# Reviewing a nanobody against a DUF6984 family protein

The nanobody covers a face of a DUF6984 family protein from Sphingobacterium daejeonense built largely from strands and their neighbouring loops, where acidic side chains lie among aromatic and aliphatic ones. All structures and binding effects described here are computed, and none has been measured.

Target sequence: MENRNLNIQEVLFVESLLKDTVEWKKYILQLRTAKIIDLNVKYCLRFLLQEYNYNDIETFGSNMLQKQVIDLDSVPVLISLDLDRNGNLYELDVWKSDFSDISINIFDTKVVVVNRH

Starting nanobody: QVQLVESGGGLVQAGGSLRLSCAASGATRYLKAMTWFRQAPGKEREFVAAVHVVDGLTTYLPSVKGRFTISRDNAKNTVYLQMSSLKPEDTAVYYCGGRARPRISTDENNLYWGQGTQVTVSS

Co-folded model of the target and the binder:
Amino acid sequence: MENRNLNIQEVLFVESLLKDTVEWKKYILQLRTAKIIDLNVKYCLRFLLQEYNYNDIETFGSNMLQKQVIDLDSVPVLISLDLDRNGNLYELDVWKSDFSDISINIFDTKVVVVNRH
Amino acid sequence: QVQLVESGGGLVQAGGSLRLSCAASGATRYLKAMTWFRQAPGKEREFVAAVHVVDGLTTYLPSVKGRFTISRDNAKNTVYLQMSSLKPEDTAVYYCGGRARPRISTDENNLYWGQGTQVTVSS
Repeated sequence: MENRNLNIQEVLFVESLLKDTVEWKKYILQLRTAKIIDLNVKYCLRFLLQEYNYNDIETFGSNMLQKQVIDLDSVPVLISLDLDRNGNLYELDVWKSDFSDISINIFDTKVVVVNRH
Repeated sequence: QVQLVESGGGLVQAGGSLRLSCAASGATRYLKAMTWFRQAPGKEREFVAAVHVVDGLTTYLPSVKGRFTISRDNAKNTVYLQMSSLKPEDTAVYYCGGRARPRISTDENNLYWGQGTQVTVSS
């Protein structure tokens, strides 16, 4: 798999999730220097942090936050931001709760991400 | 790999109740959600309910909301579907499903399915 840079919409989207976290300054710095390991899953971003070797496979530690967006058919799309075992940014995971295809562009700046209730 | 095993199906009178169980085993620490789907004869598989592992929150098919309750026993990696006020149109094979976080392996899907348990609601 080839690593790539995040594009501006991806950076802005993840930063919008981070703004309300306790350690947001740490995570924003990590995000802005990270690359993406391509998992071939739409909207999912696996972060490779600047100081890491690309072989930090299966280092998932914990979930930091979970939000949602309501798709056009009124079904929630779930958005998880996870940390590795060291408490560093690991993965953005996006999936629709009924497993159907996501219709909206999640990274569009007009998309409103809400807390889950 | 995750394995899912359903139980608790059966025949019940309309207006009655039934509780389905689904036990997950294997690489369960990667699960993000556990779900129930159903499939009636001649119809496509239909989402029924999901419980999300991290926050415990739930999503329901509108026609079952208020009648069905999904819950999860975190300690046992088991999900339940409590069905009440059952109607003949709830008759279907009920499948437990699981959604795992993405993995680098290209030969695994993020979705896992059980073998199903029959629910029959008589009028």

Numbering runs sequentially along each chain and follows no antibody scheme. Mutations are always in the binder, and the partners they contact belong to the target. Each trial modifies the running best, initially the starting nanobody, and is compared with it.

## Trial 1: Ala33Asp + Arg99Leu

In CDR1, Ala33 grazes target Trp95. In CDR3, Arg99 forms a salt bridge with target Asp93 and lies against Trp95 and Phe99. Computed binding goes down. The pose shifts, Asp33 hydrogen-bonds to Trp95, and Leu99 keeps the aromatic contacts. Leucine cannot pair with Asp93, however, and that loss beside an added acid probably hurts.

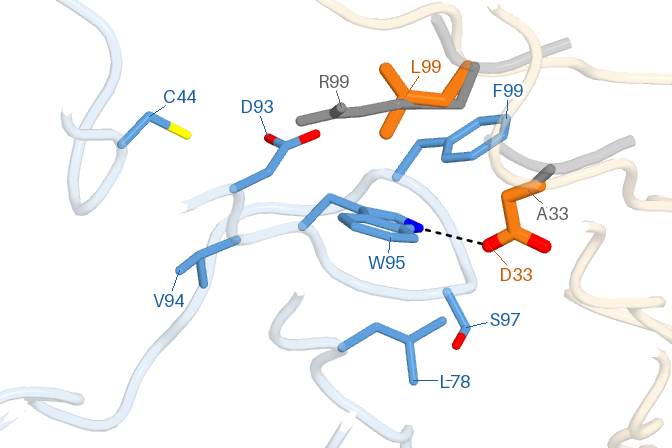
Arg99Leu and Ala33Asp near target Asp93, Trp95 and Phe99, with old side chains gray, new ones orange and target residues blue. Each close-up shows one of several predicted models, with close polar atoms joined by dashes; the description keeps to bonds found in a majority of the models.

## Trial 2: Arg29Gln + Arg101His + Ile104Tyr + Leu111Val

Arg29 in CDR1 brushes target Phe60. In CDR3, Arg101 pairs with Glu58 and Glu91 and touches Phe60 and Tyr90, Ile104 meets Met1, Leu39 and Ile57, and Leu111 meets Phe99. Predicted binding is reduced. Gln29 has no steady partner, His101 retains only Phe60, Tyr104 moves to Ile37, and Val111 stays on Phe99. Losing CDR3 contacts without adequate replacements may be the cause.

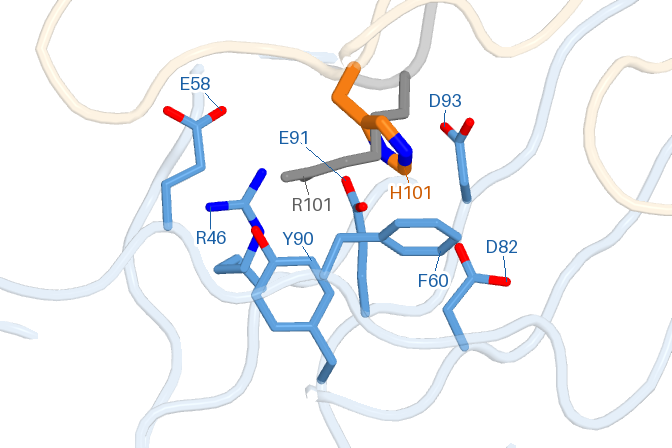
Arg101His with target Arg46, Glu58, Phe60, Tyr90 and Glu91.

## Trial 3: His52Arg + Arg103Ser + Ile104Thr + Leu111Val

His52 in CDR2 rests on target Leu78, Arg103 skims Leu39 and Glu58, and Ile104 and Leu111 make the nonpolar contacts just described. The variant is inferior by the score. In a shifted pose, Arg52 pairs with Asp82 and Asp93 and Val111 keeps Phe99, while Ser103 and Thr104 find no stable partner. The new salt bridges apparently cannot repay the lost packing.

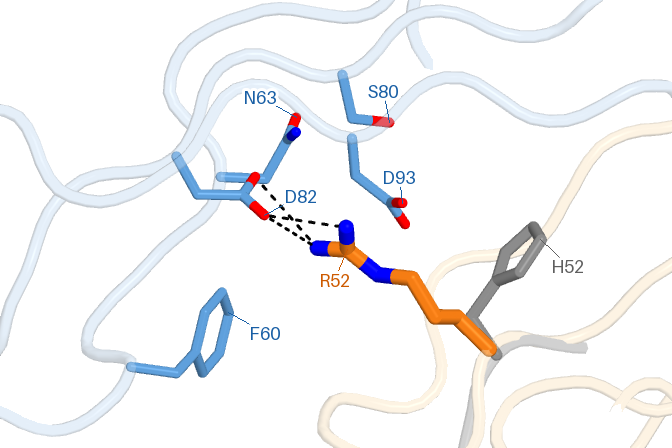
His52Arg near target Asp82 and Asp93, with the old binder laid onto the new pose.

## Trial 4: Asp55His + Thr59Gln + Arg99Leu + Pro102Ile

In CDR2, Asp55 pairs with target Arg116 and Thr59 touches Ser97. Arg99 bridges to Asp93, while Pro102 sits on Cys44 and Asp93 and hydrogen-bonds to Arg46 through the backbone. Computed binding drops sharply. No reliable pose emerges, so any explanation is tentative, but removing both a charge pair and a loop-stiffening proline could unsettle CDR3.

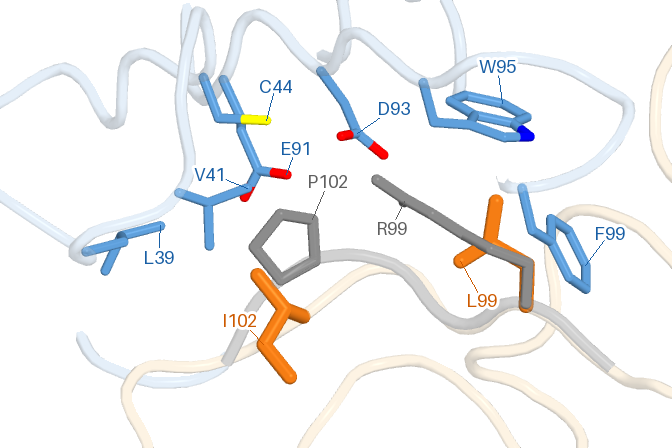
Pro102Ile and Arg99Leu laid onto the earlier design's pose, near target Cys44, Asp93 and Trp95.

## Trial 5: Asp55Glu + Arg103Trp

Asp55 has its salt bridge to target Arg116, and Arg103 only skirts Leu39 and Glu58. The pair is predicted to impair binding. Glu55 keeps the charge but loses the bridge, and Trp103 makes only glancing contacts. Neither longer acid nor bulky ring seems to find a fit, though their effects cannot be separated.

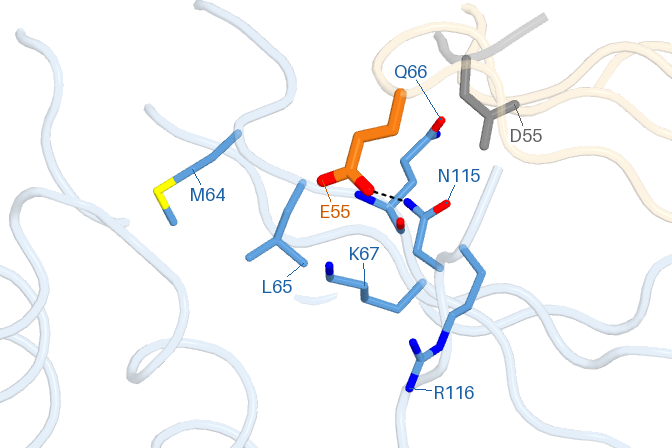
Asp55Glu beside target Leu65, Gln66, Asn115 and Arg116.

## Trial 6: Lys32Phe + Ala50Leu + Arg99Phe + Pro102Tyr

Lys32 in CDR1 pairs with target Asp82 and Asp93 and touches Trp95, while Ala50 in CDR2 brushes Ser97. Arg99 and Pro102 both contact Asp93. These mutations are predicted to destabilize the complex severely. The pose moves, the phenylalanines reach Leu78 and Trp95, Leu50 also meets Leu78, and Tyr102 has no steady contact. Extra hydrophobic packing probably cannot compensate for stripping the aspartates of positive partners.

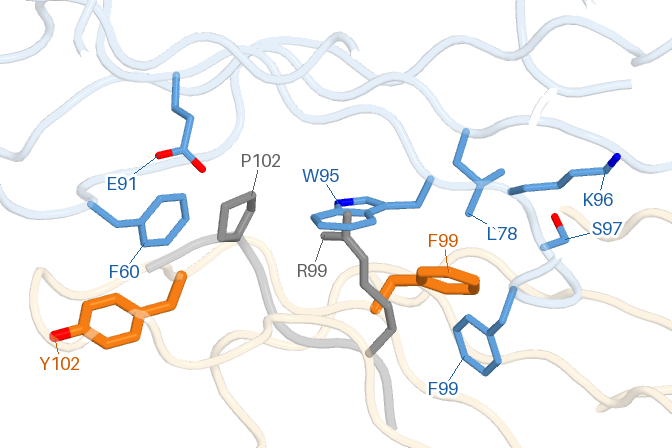
Arg99Phe and Pro102Tyr with target Leu78, Glu91, Trp95 and Phe99.

## Trial 7: Asp55Tyr + Leu57Ala + Ile104Lys + Leu111Met

Asp55 and Leu57 in CDR2 contact target Arg116, with Leu57 also reaching His117. Ile104 lies on Met1, Leu39 and Ile57, and Leu111 on Phe99. Predicted binding is greatly reduced. Tyr55 moves to Asn63 and Gln66 and Met111 keeps Phe99, but Ala57 loses contact and Lys104 merely grazes Leu39. Surrendered nonpolar packing is a likely contributor.

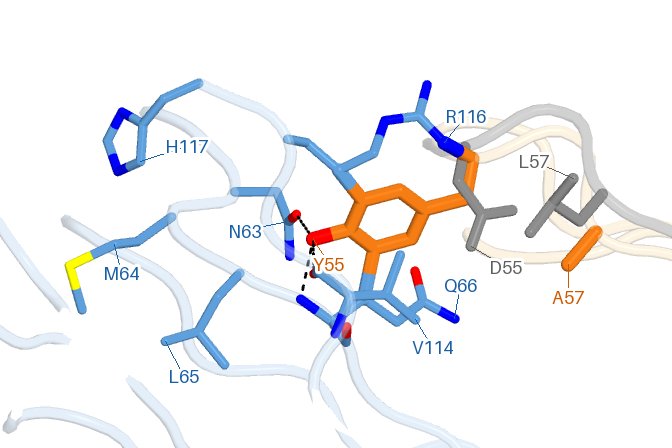
Asp55Tyr and Leu57Ala near target Asn63, Gln66, Arg116 and His117.

## Trial 8: Lys32Arg + His52Val

Lys32 engages target Asp82, Asp93 and Trp95, and His52 touches Leu78. Computed binding goes up, and both mutations enter the running best. Arg32 preserves the lysine's interactions and adds a hydrogen bond to Ser80, while Val52 packs against both Leu78 and Trp95. The broad guanidinium group plausibly suits the acidic cluster, and compact valine the nonpolar patch beside it.

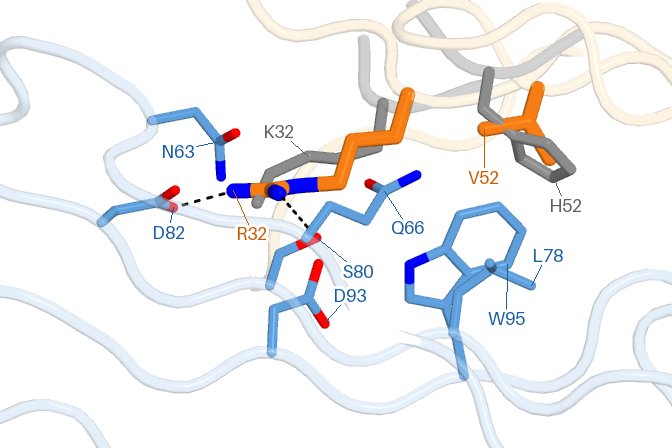
Lys32Arg and His52Val with target Leu78, Ser80, Asp82, Asp93 and Trp95.

## Trial 9: Asp55Asn + Asn109Arg

Asp55 now contacts target Gln66 and His117 as well as pairing with Arg116. Asn109 in CDR3 brushes Phe99. Predicted binding is essentially unchanged, and the running best stands. Asn55 only skims Gln66 and Gln68, while Arg109 settles on Phe99. Either the Arg116 bridge matters little or the new packing offsets its loss.

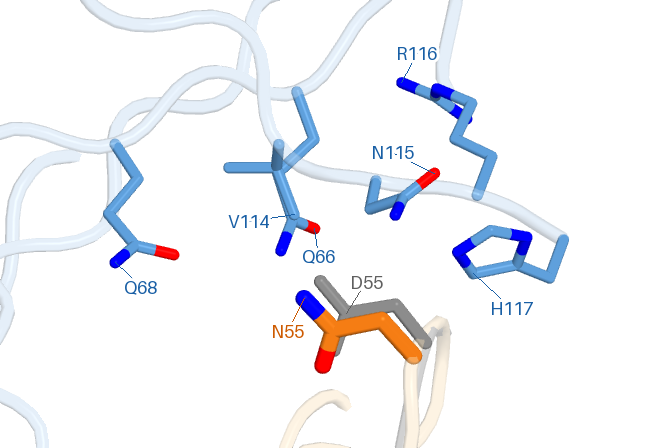
Asp55Asn near target Gln66, Gln68, Arg116 and His117.

## Trial 10: Arg29Trp + Thr35Lys + Val52Trp + Leu57Arg

Arg29 has no steady partner, Thr35 in CDR1 touches target Phe99, Val52 rests on Leu78 and Trp95, and Leu57 now lies on Pro76 and Leu78. The variant is far inferior by the score. Its pose is too uncertain to read, although larger or charged side chains may crowd this nonpolar surface.

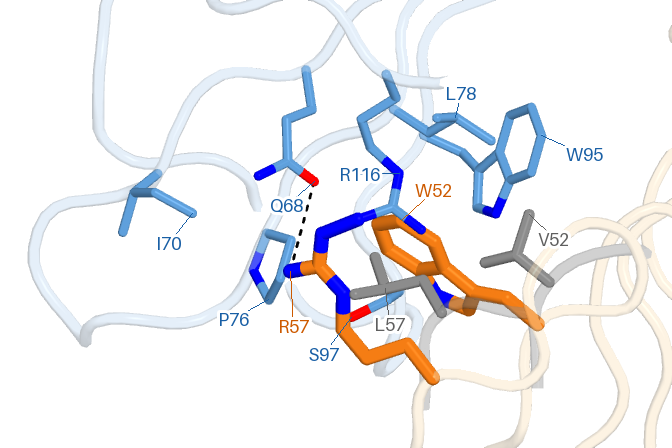
Val52Trp and Leu57Arg with target Pro76, Leu78 and Trp95.

## Trial 11: Tyr30Ile + Arg101Pro + Arg103Ser + Ile104Leu

Tyr30 in CDR1 lies on target Phe60. Arg101 pairs with Glu58 and Glu91 but sits near the like-charged Arg46, Arg103 grazes Glu58, and Ile104 touches Leu39. Predicted binding is improved, and all four mutations are carried forward.

Ile30 and Leu104 gather on target Ile57 and Phe60. Ser103 packs against Arg46 and hydrogen-bonds to Tyr90 and Glu91, while Pro101 makes little contact. The binder's unchanged Arg29 gains hydrogen bonds to the backbone of Ile57, Phe60 and Gly61. Better loop fit and relief of repulsion probably outweigh the lost salt bridges. Ser103 had no steady partner in trial 3, so its role seems to depend on its neighbours.

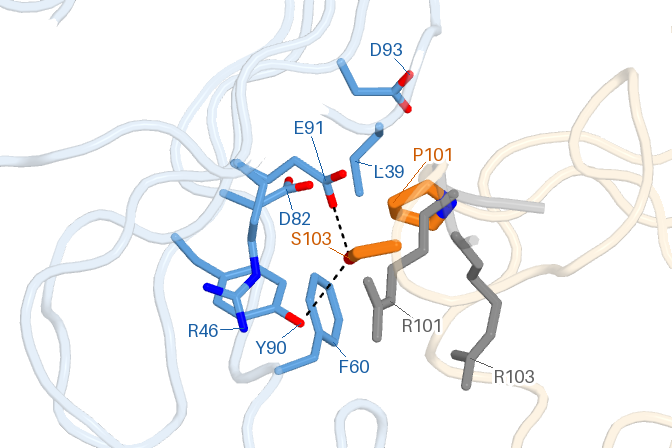
Arg101Pro and Arg103Ser with target Arg46, Phe60, Tyr90 and Glu91.

## Trial 12: Ile30Leu + Arg99Lys

Ile30 touches target Ile57 and Phe60, and Arg99 engages Asp93, Trp95 and Phe99. Computed binding holds about level, so neither mutation is kept. Leu30 retains only Phe60, but Lys99 reproduces the arginine's contacts. This suggests that position 99 needs a positive charge on a long stem, which either residue supplies.

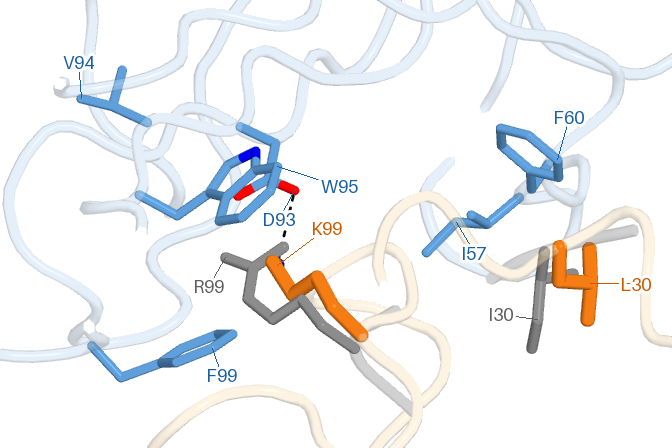
Arg99Lys and Ile30Leu with target Ile57, Phe60, Asp93, Trp95 and Phe99.

## Trial 13: Arg29His + Arg99Pro

Arg29 hydrogen-bonds to the target backbone around Phe60, and Arg99 pairs with Asp93. The mutations are predicted to impair binding heavily. No trustworthy pose results. Histidine may be too short for the backbone bonds, while proline removes the charge and could distort the base of CDR3.

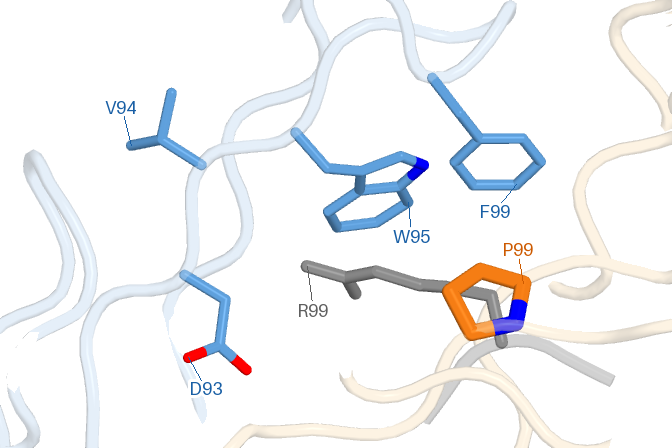
Arg99Pro beside target Asp93, Trp95 and Phe99.

## Trial 14: Arg32Tyr + Pro101Gly

Arg32 pairs with target Asp82 and Asp93 and lies against Ser80 and Trp95, whereas Pro101 has only faint contacts. Computed binding goes down. Tyr32 hydrogen-bonds to Asp82 but forms no salt bridge, Gly101 remains marginal, and several binder residues release target Ile57. Lost charge and a looser CDR3 could both contribute.

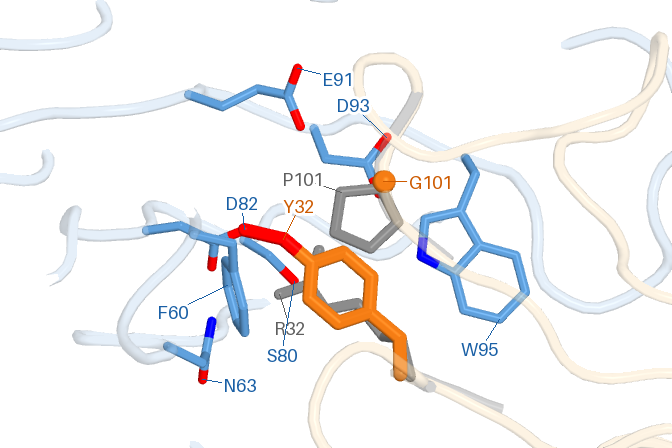
Arg32Tyr and Pro101Gly with target Ser80, Asp82, Glu91 and Asp93.

## Trial 15: Thr35Glu + Thr59Leu + Pro102Tyr + Ser103Asn

Thr35 touches target Phe99, Thr59 hydrogen-bonds to Ser97, Pro102 sits on Val41, Cys44 and Asp93, and Ser103 bonds to Tyr90 and Glu91. Predicted binding falls steeply. Glu35 stays on Phe99, Leu59 moves to Pro76, Tyr102 reaches Leu39 and Val41, and Asn103 is barely engaged. The hydrogen bonds lost with the small hydroxyl side chains likely explain part of the fall.

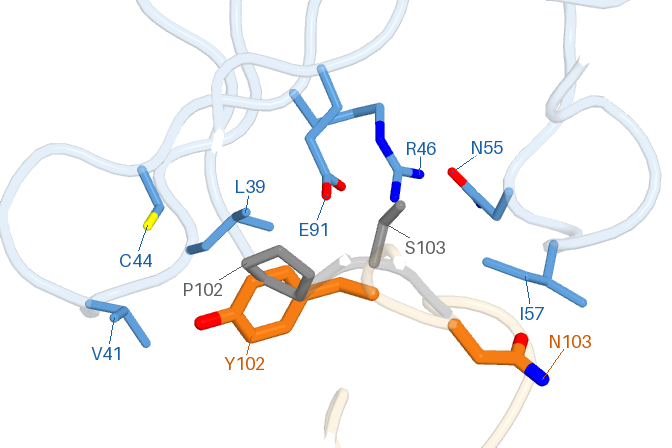
Pro102Tyr and Ser103Asn near target Leu39, Val41, Arg46 and Glu91.

## Trial 16: Asp55Gln + Asn110Asp

Asp55 now only brushes target Gln66, and Asn110 in CDR3 grazes Val41. The pair is predicted to destabilize the complex greatly. Both replacements remain marginal, while binder Arg29 and Ile30 lose their hold on target Ile57. The contacts at the mutated sites do not explain so large an effect.

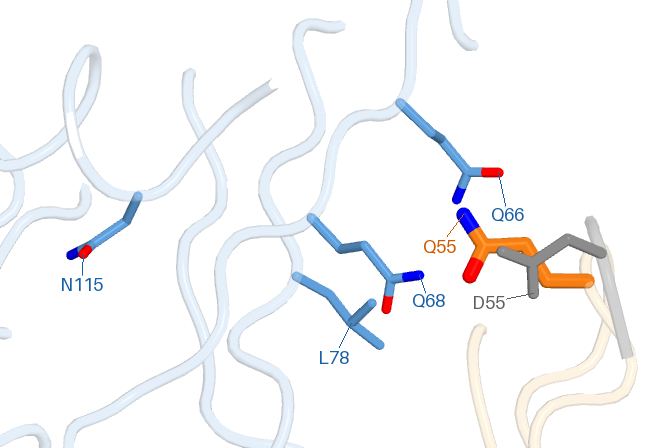
Asp55Gln near target Gln66, Gln68 and Leu78.

## Trial 17: Asp55Gln + Ser103Asp

Asp55 skims target Gln66, and Ser103 contacts Arg46, Tyr90 and Glu91. This variant is inferior by the score. Gln55 gains a hydrogen bond to Gln66, but Asp103 loses the serine's bonds, perhaps repelled by Glu91. Since Gln55 also appears in the previous unfavorable variant, it may share the blame.

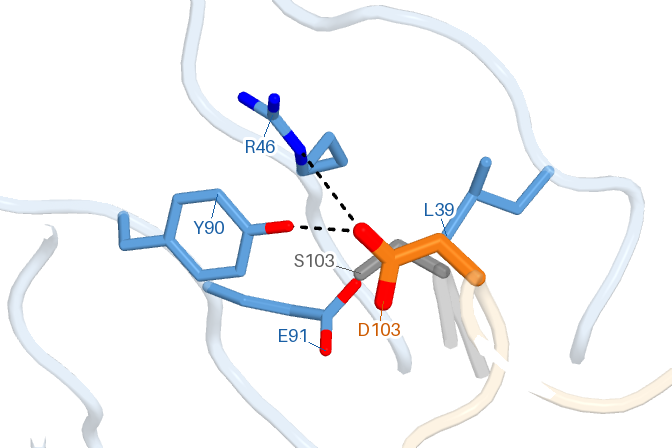
Ser103Asp with target Leu39, Arg46, Tyr90 and Glu91.

## Trial 18: Ile30Trp + Val52Leu + Arg99Pro + Leu111Tyr

Ile30 rests on target Ile57 and Phe60, Val52 on Leu78 and Trp95, and Leu111 on Phe99, while Arg99 pairs with Asp93. Computed binding goes far down. The pose is unresolved, as in trial 13, which casts suspicion on the shared Pro99, though added bulk may also interfere.

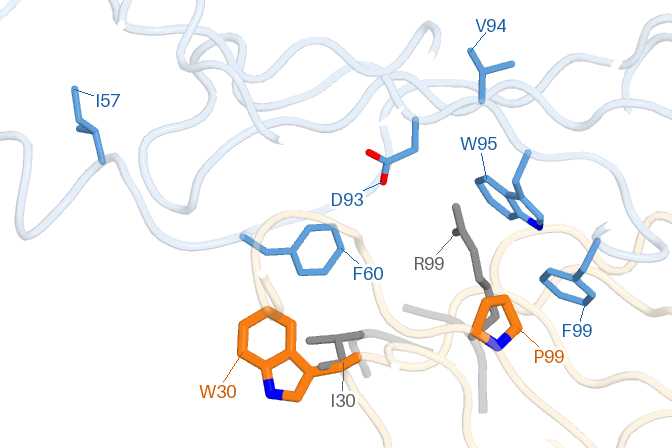
Arg99Pro and Ile30Trp with target Ile57, Phe60, Asp93 and Trp95.

## Trial 19: Thr35Val + Arg99Val + Pro101Tyr + Pro102His

Thr35 touches target Phe99, Arg99 engages Asp93 and the adjacent aromatics, Pro101 has slight contacts, and Pro102 lies on Val41, Cys44 and Asp93. Predicted binding is reduced. Val35 keeps Phe99 and Tyr101 gains packing around Phe60, but Val99 retains only Trp95 and His102 hardly engages. Binder Arg32 also loses its bridge to Asp82, so weaker pairing with the aspartates is a plausible cause.

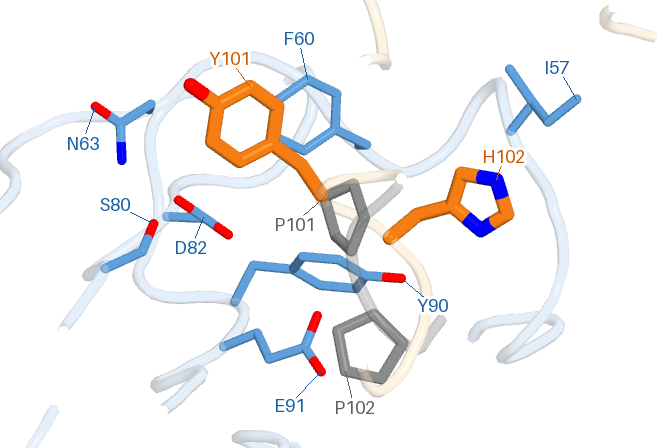
Pro102His and Pro101Tyr near target Phe60, Asp82 and Glu91, with the old binder laid onto the new pose.

## The resulting design

The overall best comes from trial 11 and carries Tyr30Ile + Lys32Arg + His52Val + Arg101Pro + Arg103Ser + Ile104Leu. Its predicted binding is far better than that of the start, and its interface is modelled with confidence.

Final nanobody: QVQLVESGGGLVQAGGSLRLSCAASGATRILRAMTWFRQAPGKEREFVAAVVVVDGLTTYLPSVKGRFTISRDNAKNTVYLQMSSLKPEDTAVYYCGGRAPPSLSTDENNLYWGQGTQVTVSS

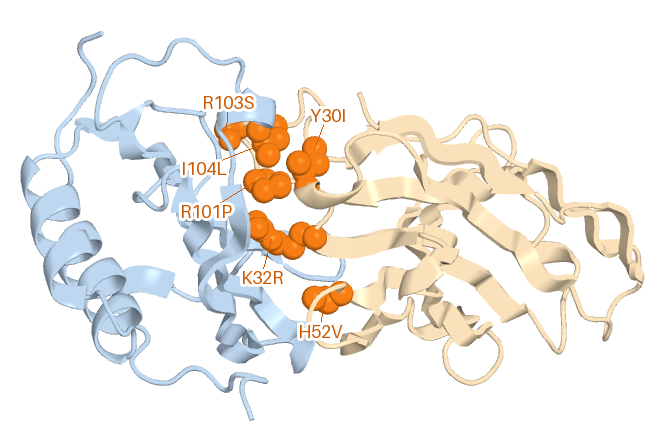
The whole final complex, with the target pale blue, the binder pale orange and side chains that differ from the start as orange spheres.

## What this target wants from a binder

The predictions favor positive side chains at binder positions 32 and 99, facing target Asp82 and Asp93 and lying against Trp95. Arginine serves at both, and lysine appears tolerated at 99. Around this centre they favor modest nonpolar residues: Val52 on target Leu78 and Trp95, Ile30 and Leu104 on Ile57 and Phe60, and Pro102 on Val41 and Cys44. Binder Thr35, Phe37, Phe47 and Leu111 surround target Phe99.

The favored polar contacts come from binder Arg29 to the target backbone near Phe60, Thr59 to Ser97, and Ser103, following the two prolines, to Tyr90 and Glu91.

The predictions disfavor variants that remove the charge at 32 or 99, replace Pro102, enlarge position 52 or put polar residues at 104. Position 55 is peripheral, yet no variant altered there improves computed binding. Because every trial combines mutations, these preferences are inferences from groups of changes.